Biochemist: This site on the acyl carrier protein from Paenibacillus mixes acidic and basic side chains with polar and greasy ones, mostly on helices. How does an antibody Fv cover that surface without burying a charge unpaired?

The target is: MEITVESRMREIFKSYSVVMSEEELDTPLDELWGVDSITHVQILTTIAQEYNFKITDEDFLFSDLTTFNNIVVFVKQKSA

The starting Fv is: VH: EVKLHQSGAELVNPGASVKISCKAPGYTFEYLVIEWVKQRPGHGLEWIGEINVRSGITNYNEKFKDKATFTADTSSNTAYMQLSSLTSDDSAVYYCAKLFYDYWGQGTTVTVSS VL: DIELTQSPSSMYASLGERVTITCKASQDIYFILNWFQQKPGKSPKTLIYHAAFLEDGVPSRFSGSGSGQDYSLIISSLEFEDMGIYYCLQSFSLVDTFGGGTKLELK

In silico complex, binder last:
Amino acid sequence: MEITVESRMREIFKSYSVVMSEEELDTPLDELWGVDSITHVQILTTIAQEYNFKITDEDFLFSDLTTFNNIVVFVKQKSA
Amino acid sequence: EVKLHQSGAELVNPGASVKISCKAPGYTFEYLVIEWVKQRPGHGLEWIGEINVRSGITNYNEKFKDKATFTADTSSNTAYMQLSSLTSDDSAVYYCAKLFYDYWGQGTTVTVSS
Amino acid sequence: DIELTQSPSSMYASLGERVTITCKASQDIYFILNWFQQKPGKSPKTLIYHAAFLEDGVPSRFSGSGSGQDYSLIISSLEFEDMGIYYCLQSFSLVDTFGGGTKLELK
């Protein structure tokens, strides 16, 4: 289960031309090549559709959805 | 469940272009990433590239960058691959598939006469 | 591009035999490897996604394993309908690549 979430997430990010080294998994997305605020929202929306959940205004305010690893934790919590 | 329906077989002349379609369910189309794959007899499967419908971002295999062009039309829920300057090497079956490859189209045979 | 070296390129096996097909990547691909079966005249069918996960509707005699650069598809007890060509695919890098294929024939 855990490996599958990370693998699917990497493939979703790749479809937005974002491929990350292991050292970049904790790098804020706005510091990664090709990731602006529109792309960030599009990635999150695609993930929400894939895992069949909604991202609320509270999630944006109180979840740190700025790095790949933080998003993975969030997805696992929403899918649990 | 995503069913992908491709356009029919094409018989075309060398030097011409062909446009292959891949139609998906409308309510999911904007969230899809469509993969394009080539298969020639004796050559296995080759990845051509992909289009992310939501972003419009395309990723191409360098080998096909000057051969294939991807577009998507949300009004018809259809992705397209255009193949240009056709030669006998382009005679193949072409597949579309969804990201993760859990759903494949039925394939489109392109035959370049000569 | 990440190369996938698939072995063997073809093989014969008997009904009930355990079959192992391997796929070696030119670098680590972090489990982002799929296995497909293709029968003549048909689209490829996904068997295994992300190295080890069985796609819905695929018989439990199929399994996948591996990590890093080295991955395997295993058929625990070969059945008649398992004839066909098997492909691995990596989707870790920006460019997907397929293995060369393994043709599986019954003795």
């Amino acid at each position: 289960m855990e490996i599958t979430v990370e693998s699917r997430m990497r493939e979703i990010f790749k479809s937005y031309s974002v491929v990350m080294s292991e050292e970049e998994l904790d790098t804020p997305l706005d510091e990664l090549w090709g990731v602006d605020s529109i792309t960030h929202v599009q990635i999150l929306t695609t993930i929400a559709q894939e895992y069949n959940f909604k991202i609320t205004d509270e999630d944006f305010l109180f979840s740190d959805l700025t790095t790949f690893n933080n998003i993975v934790v969030f997805v696992k919590q929403k899918s649990a | 469940e995503v069913k992908l329906h491709q356009s029919g077989a094409e018989l075309v002349n060398p030097g011409a272009s062909v446009k292959i379609s891949c139609k998906a369910p409308g309510y999911t189309f904007e969230y899809l990433v469509i993969e394009w794959v080539k298969q020639r007899p004796g050559h296995g499967l080759e990845w051509i590239g992909e289009i992310n419908v939501r972003s419009g971002i395309t990723n191409y295999n360098e080998k096909f960058k000057d051969k294939a062009t991807f577009t998507a039309d949300t009004s018809s829920n259809t992705a397209y691959m255009q193949l240009s300057s056709l030669t006998s090497d382009d005679s193949a079956v072409y597949y579309c598939a969804k990201l993760f490859y859990d759903y494949w189209g039925q394939g489109t045979t392109v035959t370049v006469s000569s | 591009d990440i190369e996938l070296t698939q072995s063997p390129s073809s093989m014969y096996a008997s009904l009930g035999e355990r079959v192992t097909i391997t796929c070696k990547a030119s670098q680590d691909i972090y489990f982002i490897l799929n296995w497909f079966q293709q029968k003549p005249g048909k689209s490829p069918k996904t068997l295994i996604y992300h190295a080890a996960f069985l796609e819905d509707g695929v018989p439990s005699r199929f399994s996948g394993s591996g990590s890093g650069q080295d991955y395997s598809l295993i058929i625990s007890s070969l059945e008649f309908e398992d004839m066909g060509i098997y492909y691995c695919l990596q989707s870790f890098s920006l460019v997907d690549t397929f293995g060369g294929g393994t043709k599986l024939e019954l003795k």

Structural biologist: Every structure and outcome here is a computed prediction, with no assay behind it. Numbering is sequential along each chain. Antibody residues are marked heavy or light, and the rest are the target's. Each candidate is compared with the parent, the best design so far.

Biochemist: Take light Y30L with light A52I.

Structural biologist: Light Tyr30 in CDR-L1 rests on Glu22, while light Ala52 has no steady contact. The candidate is predicted to bind much worse, with no reliable pose. Losing the ring or crowding CDR-L2 could be responsible.

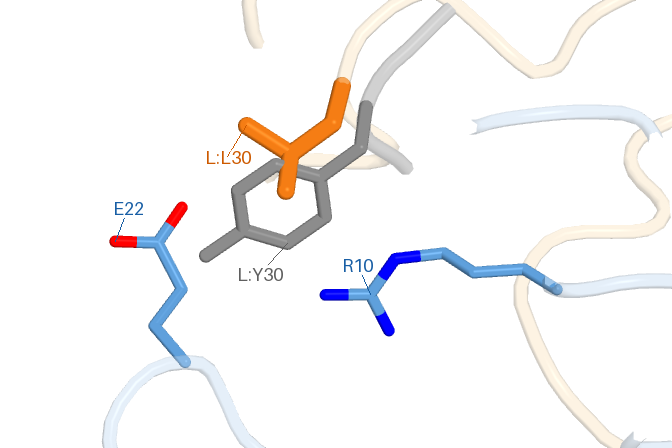
Light Y30L overlaid on the parent's pose near Arg10 and Glu22, with the old side chain gray, the new one orange and target residues blue. Throughout, dashed lines are the polar contacts of just the one model drawn; some don't hold up in repeat predictions, and the text doesn't count them.

Biochemist: What about light S91W?

Structural biologist: Light Ser91 in CDR-L3 lies against Glu11, and its backbone hydrogen-bonds to Lys14. Predicted binding is far worse, and no dependable pose emerges. An indole probably cannot fit there.

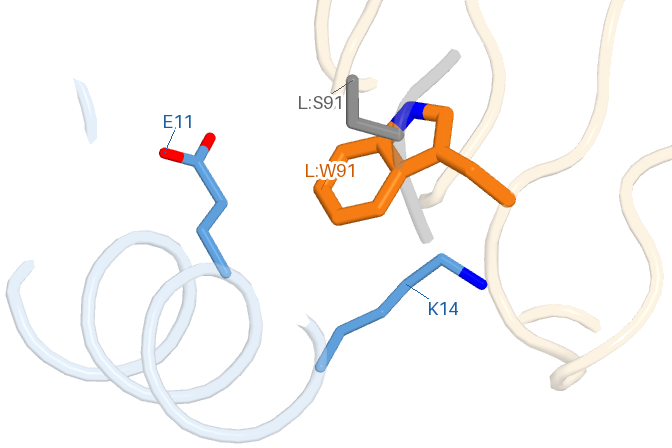
Light S91W beside Glu11 and Lys14.

Biochemist: And heavy Y31K and N52E, with light F31L and S91H?

Structural biologist: Heavy Tyr31 covers Thr45 and Gln49, and heavy Asn52 hydrogen-bonds to Ser15 and touches Tyr16. Light Phe31 meets Ile3, and light Ser91 sits at Glu11 and Lys14. This candidate is predicted to bind much worse and has no settled pose. Bulk at light 91 is again a suspect, but any of these swaps could contribute.

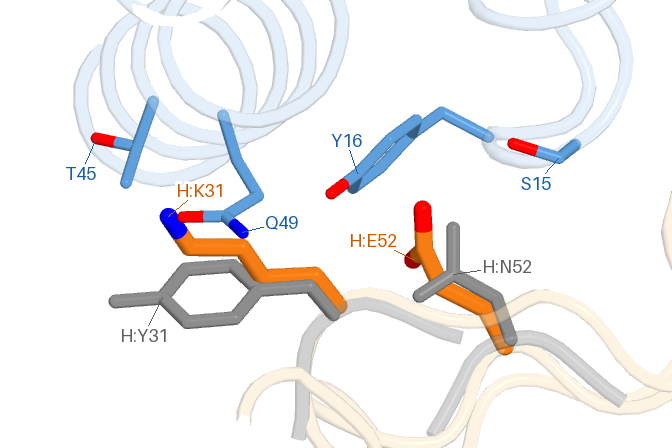
Heavy Y31K and N52E overlaid on the parent's pose near Ser15, Tyr16, Thr45 and Gln49.

Biochemist: What does heavy L99D do?

Structural biologist: Heavy Leu99 in CDR-H3 packs against Glu11 and Ile12. With aspartate, the Fv is predicted to bind far worse, and its placement becomes uncertain. In this parent, trading a hydrophobic contact for an acid near Glu11 may cost too much.

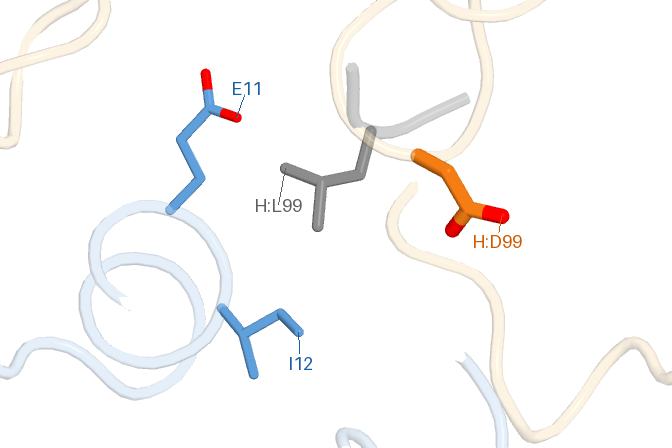
Heavy L99D overlaid on the parent's pose near Glu11 and Ile12.

Biochemist: How about light I32L with light S93D?

Structural biologist: Light Ile32 lies across Ser7, Arg10 and Glu11, and light Ser93 bonds to Lys14 through its backbone. The pair is predicted to bind better and becomes the parent. Light Leu32 keeps the same partners, while light Asp93 only grazes Lys14 and Val19. Light Ser91 gains a hydrogen bond to Glu11, and light Phe92 moves from Arg10 to Val19. Leucine's shape or an acid near Lys14 may help, but the effects cannot be separated.

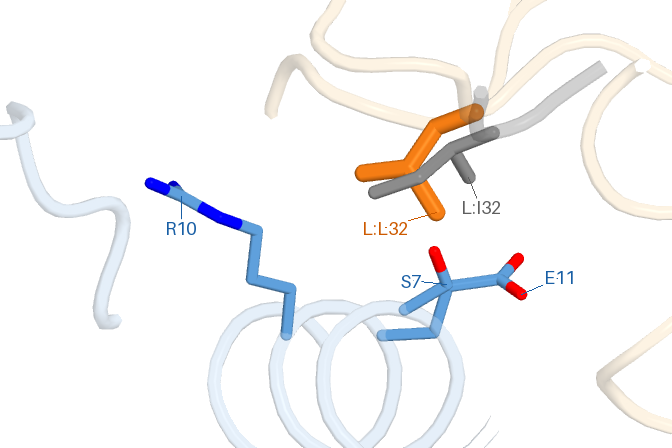
Light I32L against Ser7, Arg10 and Glu11.

Biochemist: Then heavy R54N with light L94N?

Structural biologist: Heavy Arg54 in CDR-H2 touches Gln42 and hydrogen-bonds to Thr45, while light Leu94 covers Ser17 and Val19. The prediction is much worse binding. Heavy Asn54 bonds to Tyr16 and keeps Gln42 but loses Thr45, and light Asn94 merely brushes Lys14. The salt bridge from heavy Glu50 to Lys14 also goes. Small amides probably cover these patches poorly.

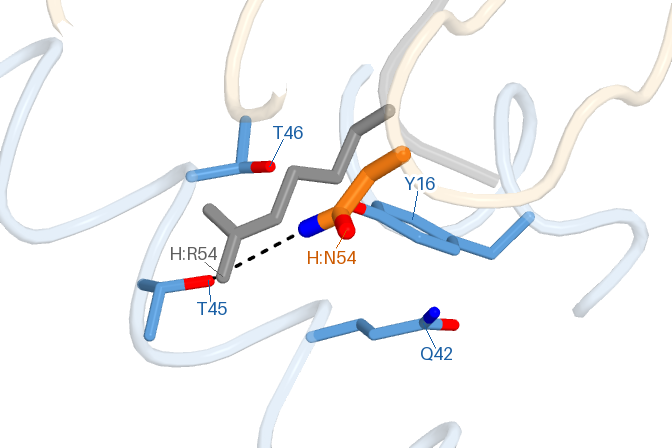
Heavy R54N near Tyr16, Gln42, Thr45 and Thr46.

Biochemist: Consider heavy S55P and L99Y, with light L32V and D93S.

Structural biologist: Heavy Ser55 touches Tyr16, and heavy Leu99 meets Glu11 and Ile12. Light Leu32 spans Ser7, Arg10 and Glu11, and light Asp93 grazes Lys14 and Val19. Together the swaps are predicted to bind far worse, without a credible pose. Proline could strain CDR-H2, or tyrosine could crowd CDR-H3, though neither is isolated.

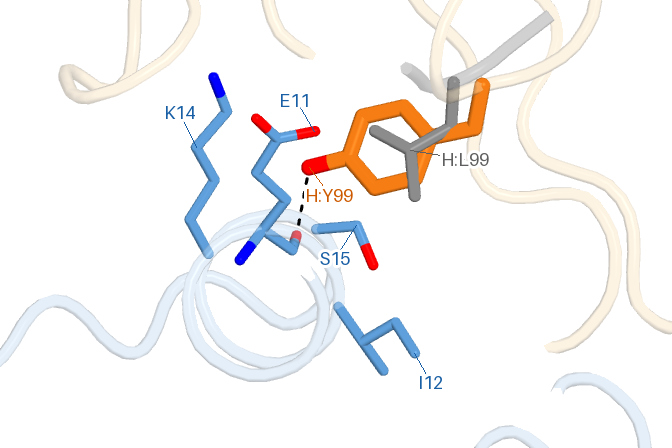
Heavy L99Y near Glu11, Ile12, Lys14 and Ser15.

Biochemist: And heavy I57K alone?

Structural biologist: Heavy Ile57 leans on Tyr16. The lysine version is predicted to bind worse. It still reaches Tyr16, so the contacts don't explain the drop, though a branched hydrocarbon may suit that ring better than a flexible, charged chain.

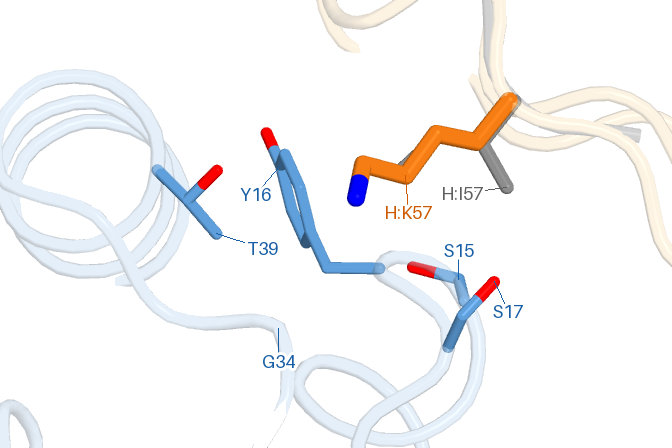
Heavy I57K near Ser15, Tyr16 and Ser17.

Biochemist: What happens with heavy S55I and light D93K?

Structural biologist: Heavy Ser55 borders Tyr16, and light Asp93 lightly touches Lys14 and Val19. Much worse binding is predicted. Heavy Ile55 retains Tyr16 and light Lys93 makes a backbone bond to Lys14, but the pose shifts, pulling heavy Tyr31 off Thr46 and Gln49 and heavy Val33 off Ser15. Added bulk or a positive charge near Lys14 might drive that movement.

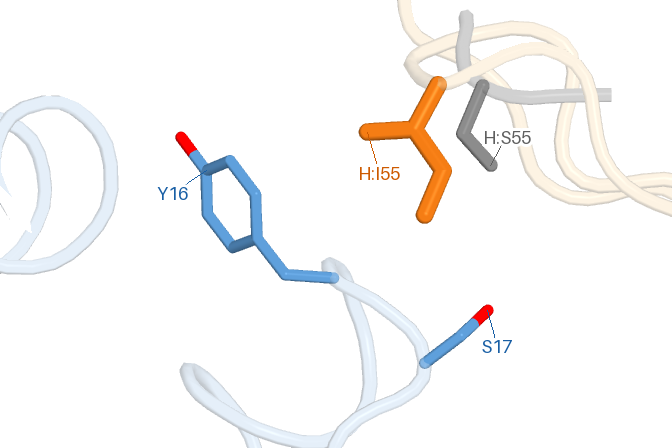
Heavy S55I near Tyr16 and Ser17, with the parent overlaid on the new pose.

Biochemist: Take heavy Y31F, E50W and R54Y, with light V95T.

Structural biologist: Heavy Tyr31 contacts Thr46 and Gln49, heavy Glu50 forms a salt bridge with Lys14, and heavy Arg54 engages Gln42 and Thr45. Light Val95 has no steady partner. This set is predicted to bind better and is carried forward. Heavy Phe31 lies on Thr45 and Gln49, heavy Trp50 on Ser15, and heavy Tyr54 on Gln42 and Thr45, while light Thr95 stays out of contact. The backbones of light Ser91 and Asp93 now bond to Lys14. Aromatic packing and those bonds plausibly outweigh the lost salt bridge, but no single swap can claim the gain.

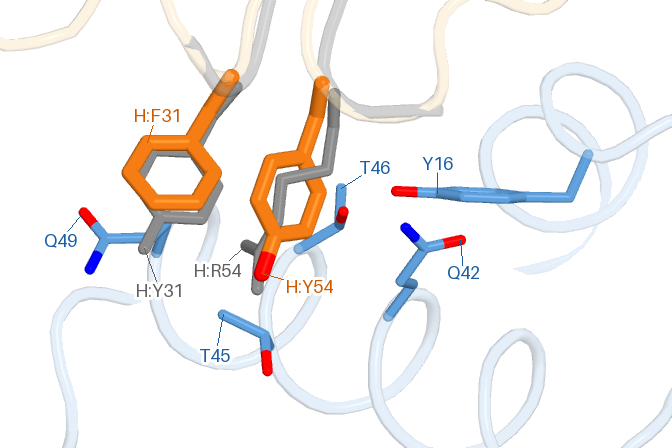
Heavy R54Y and Y31F near Tyr16, Gln42, Thr45, Thr46 and Gln49.

Biochemist: How does light S91W fare in this parent?

Structural biologist: Light Ser91 now hydrogen-bonds to Glu11 and, through its backbone, to Lys14. Tryptophan is again predicted to bind far worse, with no trustworthy pose. The space seems to need a small residue.

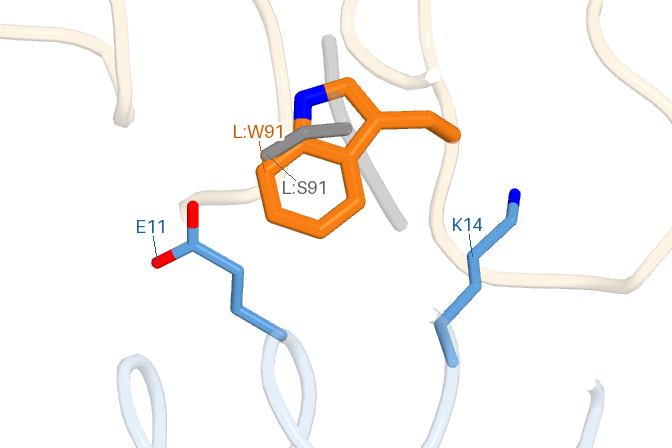
Light S91W next to Glu11 and Lys14.

Biochemist: And heavy V33N with light H50Y?

Structural biologist: Heavy Val33 touches Ser15. Light His50 in CDR-L2 rests on Ser7 and Arg8 and hydrogen-bonds to Glu11. The candidate is predicted to bind much worse. Light Tyr50 keeps those contacts and adds Thr4, while heavy Asn33 hardly reaches Ser15. A poorly satisfied amide or an oversized ring might be the cause, but the contacts leave it unclear.

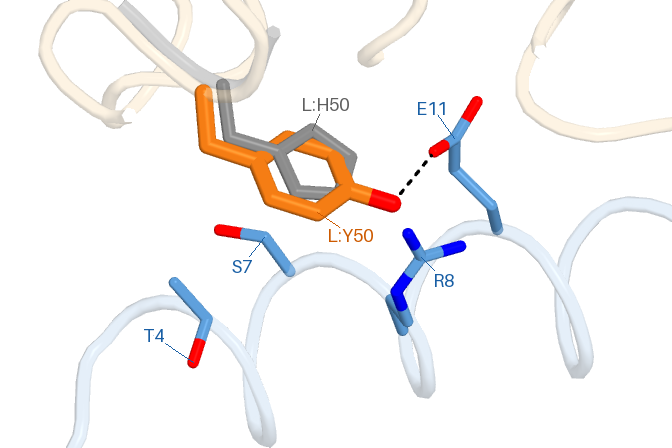
Light H50Y near Thr4, Ser7, Arg8 and Glu11.

Biochemist: What about heavy F31L with light D93W?

Structural biologist: Heavy Phe31 covers Thr45 and Gln49, and the light Asp93 backbone bonds to Lys14. Binding is predicted to be far worse. Light Trp93 preserves that bond, but heavy Leu31 has no steady contact. Leucine may lack the ring's reach, though losing the light-chain acid could matter too.

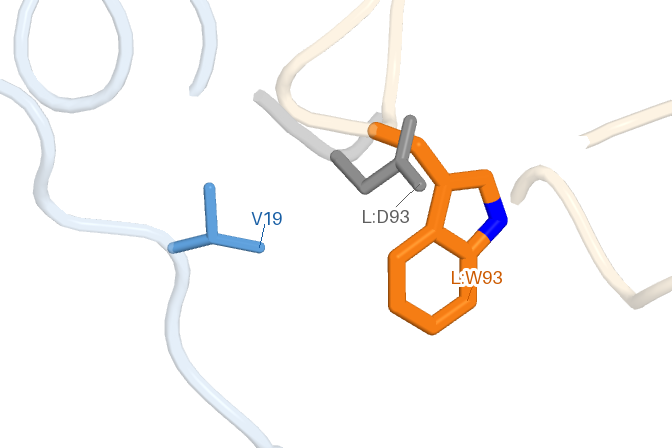
Light D93W near Val19.

Biochemist: And heavy L99D in the present parent?

Structural biologist: Heavy Leu99 still packs against Glu11 and Ile12. This time the swap is predicted to bind better, giving a new parent. Heavy Asp99 only skims Arg8, but heavy Phe100 moves from Arg8 and Ile12 to Lys14 and Ser15, and heavy Phe31 adds Thr46. The gain probably comes from that repacking. The earlier parent still had heavy Glu50, whose removal may make another acid tolerable, although other positions differ as well.

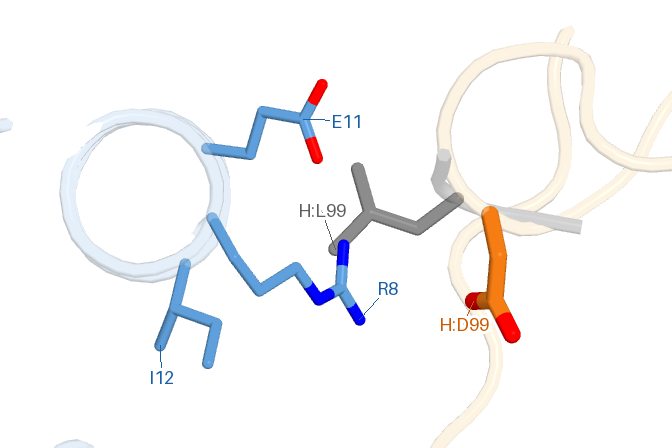
Heavy L99D near Arg8, Glu11 and Ile12.

Biochemist: How about heavy Y27E, Y54F and I57L, with light F53E?

Structural biologist: Heavy Tyr27 has no steady contact, heavy Tyr54 covers Gln42 and Thr45, and heavy Ile57 meets Tyr16. Light Phe53 brushes Met1 and Thr4. The candidate is predicted to bind about as well, so the parent stays. Heavy Phe54 and Leu57 keep the same partners, heavy Glu27 remains out of contact, and light Glu53 hydrogen-bonds to Thr4. The hydroxyl at heavy 54 looks dispensable, unless opposing effects cancel.

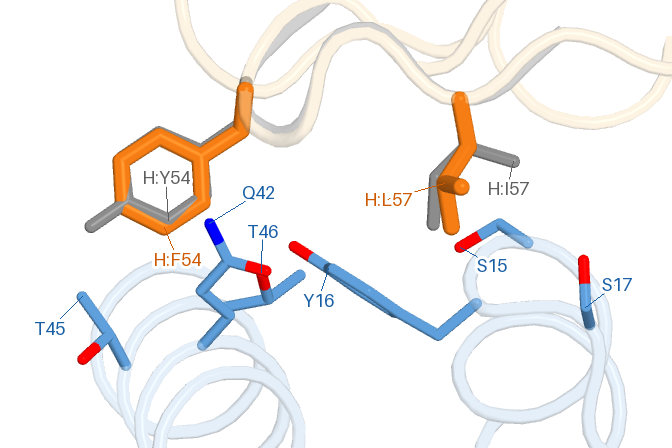
Heavy Y54F and I57L near Tyr16, Gln42 and Thr45.

Biochemist: Which design comes out best overall?

Structural biologist: The one carrying heavy Y31F, E50W, R54Y and L99D with light I32L, S93D and V95T. It is predicted to bind far better than the start, with a confidently modelled interface.

Its sequence is: VH: EVKLHQSGAELVNPGASVKISCKAPGYTFEFLVIEWVKQRPGHGLEWIGWINVYSGITNYNEKFKDKATFTADTSSNTAYMQLSSLTSDDSAVYYCAKDFYDYWGQGTTVTVSS VL: DIELTQSPSSMYASLGERVTITCKASQDIYFLLNWFQQKPGKSPKTLIYHAAFLEDGVPSRFSGSGSGQDYSLIISSLEFEDMGIYYCLQSFDLTDTFGGGTKLELK

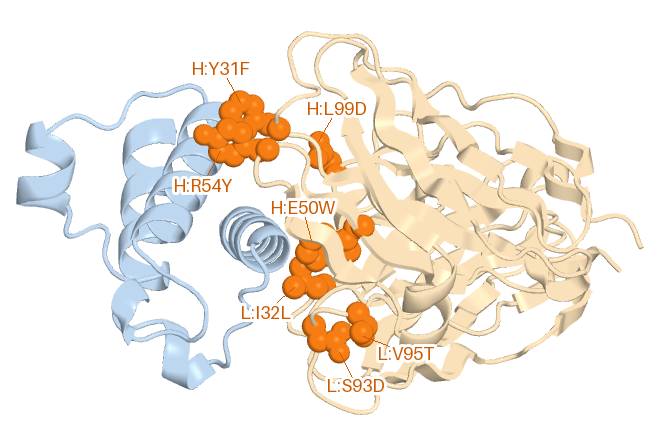
The whole final complex, with the target pale blue, the binder pale orange and side chains that differ from the start as orange spheres.

Biochemist: So what does this target want from a binder?

Structural biologist: The predictions favor polar partners for its central charges, with packing around them. Lys14 takes a salt bridge from light Asp96 and backbone bonds from light Ser91 and Asp93, flanked by the heavy Trp50 and Phe100 rings. Light His50 hydrogen-bonds to Glu11, and heavy Asn52 to Ser15. The favored designs put aromatics at heavy 31 and 54 over Gln42, Thr45, Thr46 and Gln49, and branched hydrophobes at heavy 57 on Tyr16, light 32 on Ser7 and Arg10, and light 94 on Val19. Several of these preferences rest on grouped swaps or unchanged residues.

The predictions argue against bulk at light 91 and lysine at heavy 57 and, less certainly, against enlarging heavy 55 or dropping the ring at heavy 31. Aspartate at heavy 99 is favored only in the remodelled interface, so its value depends on the residues around it.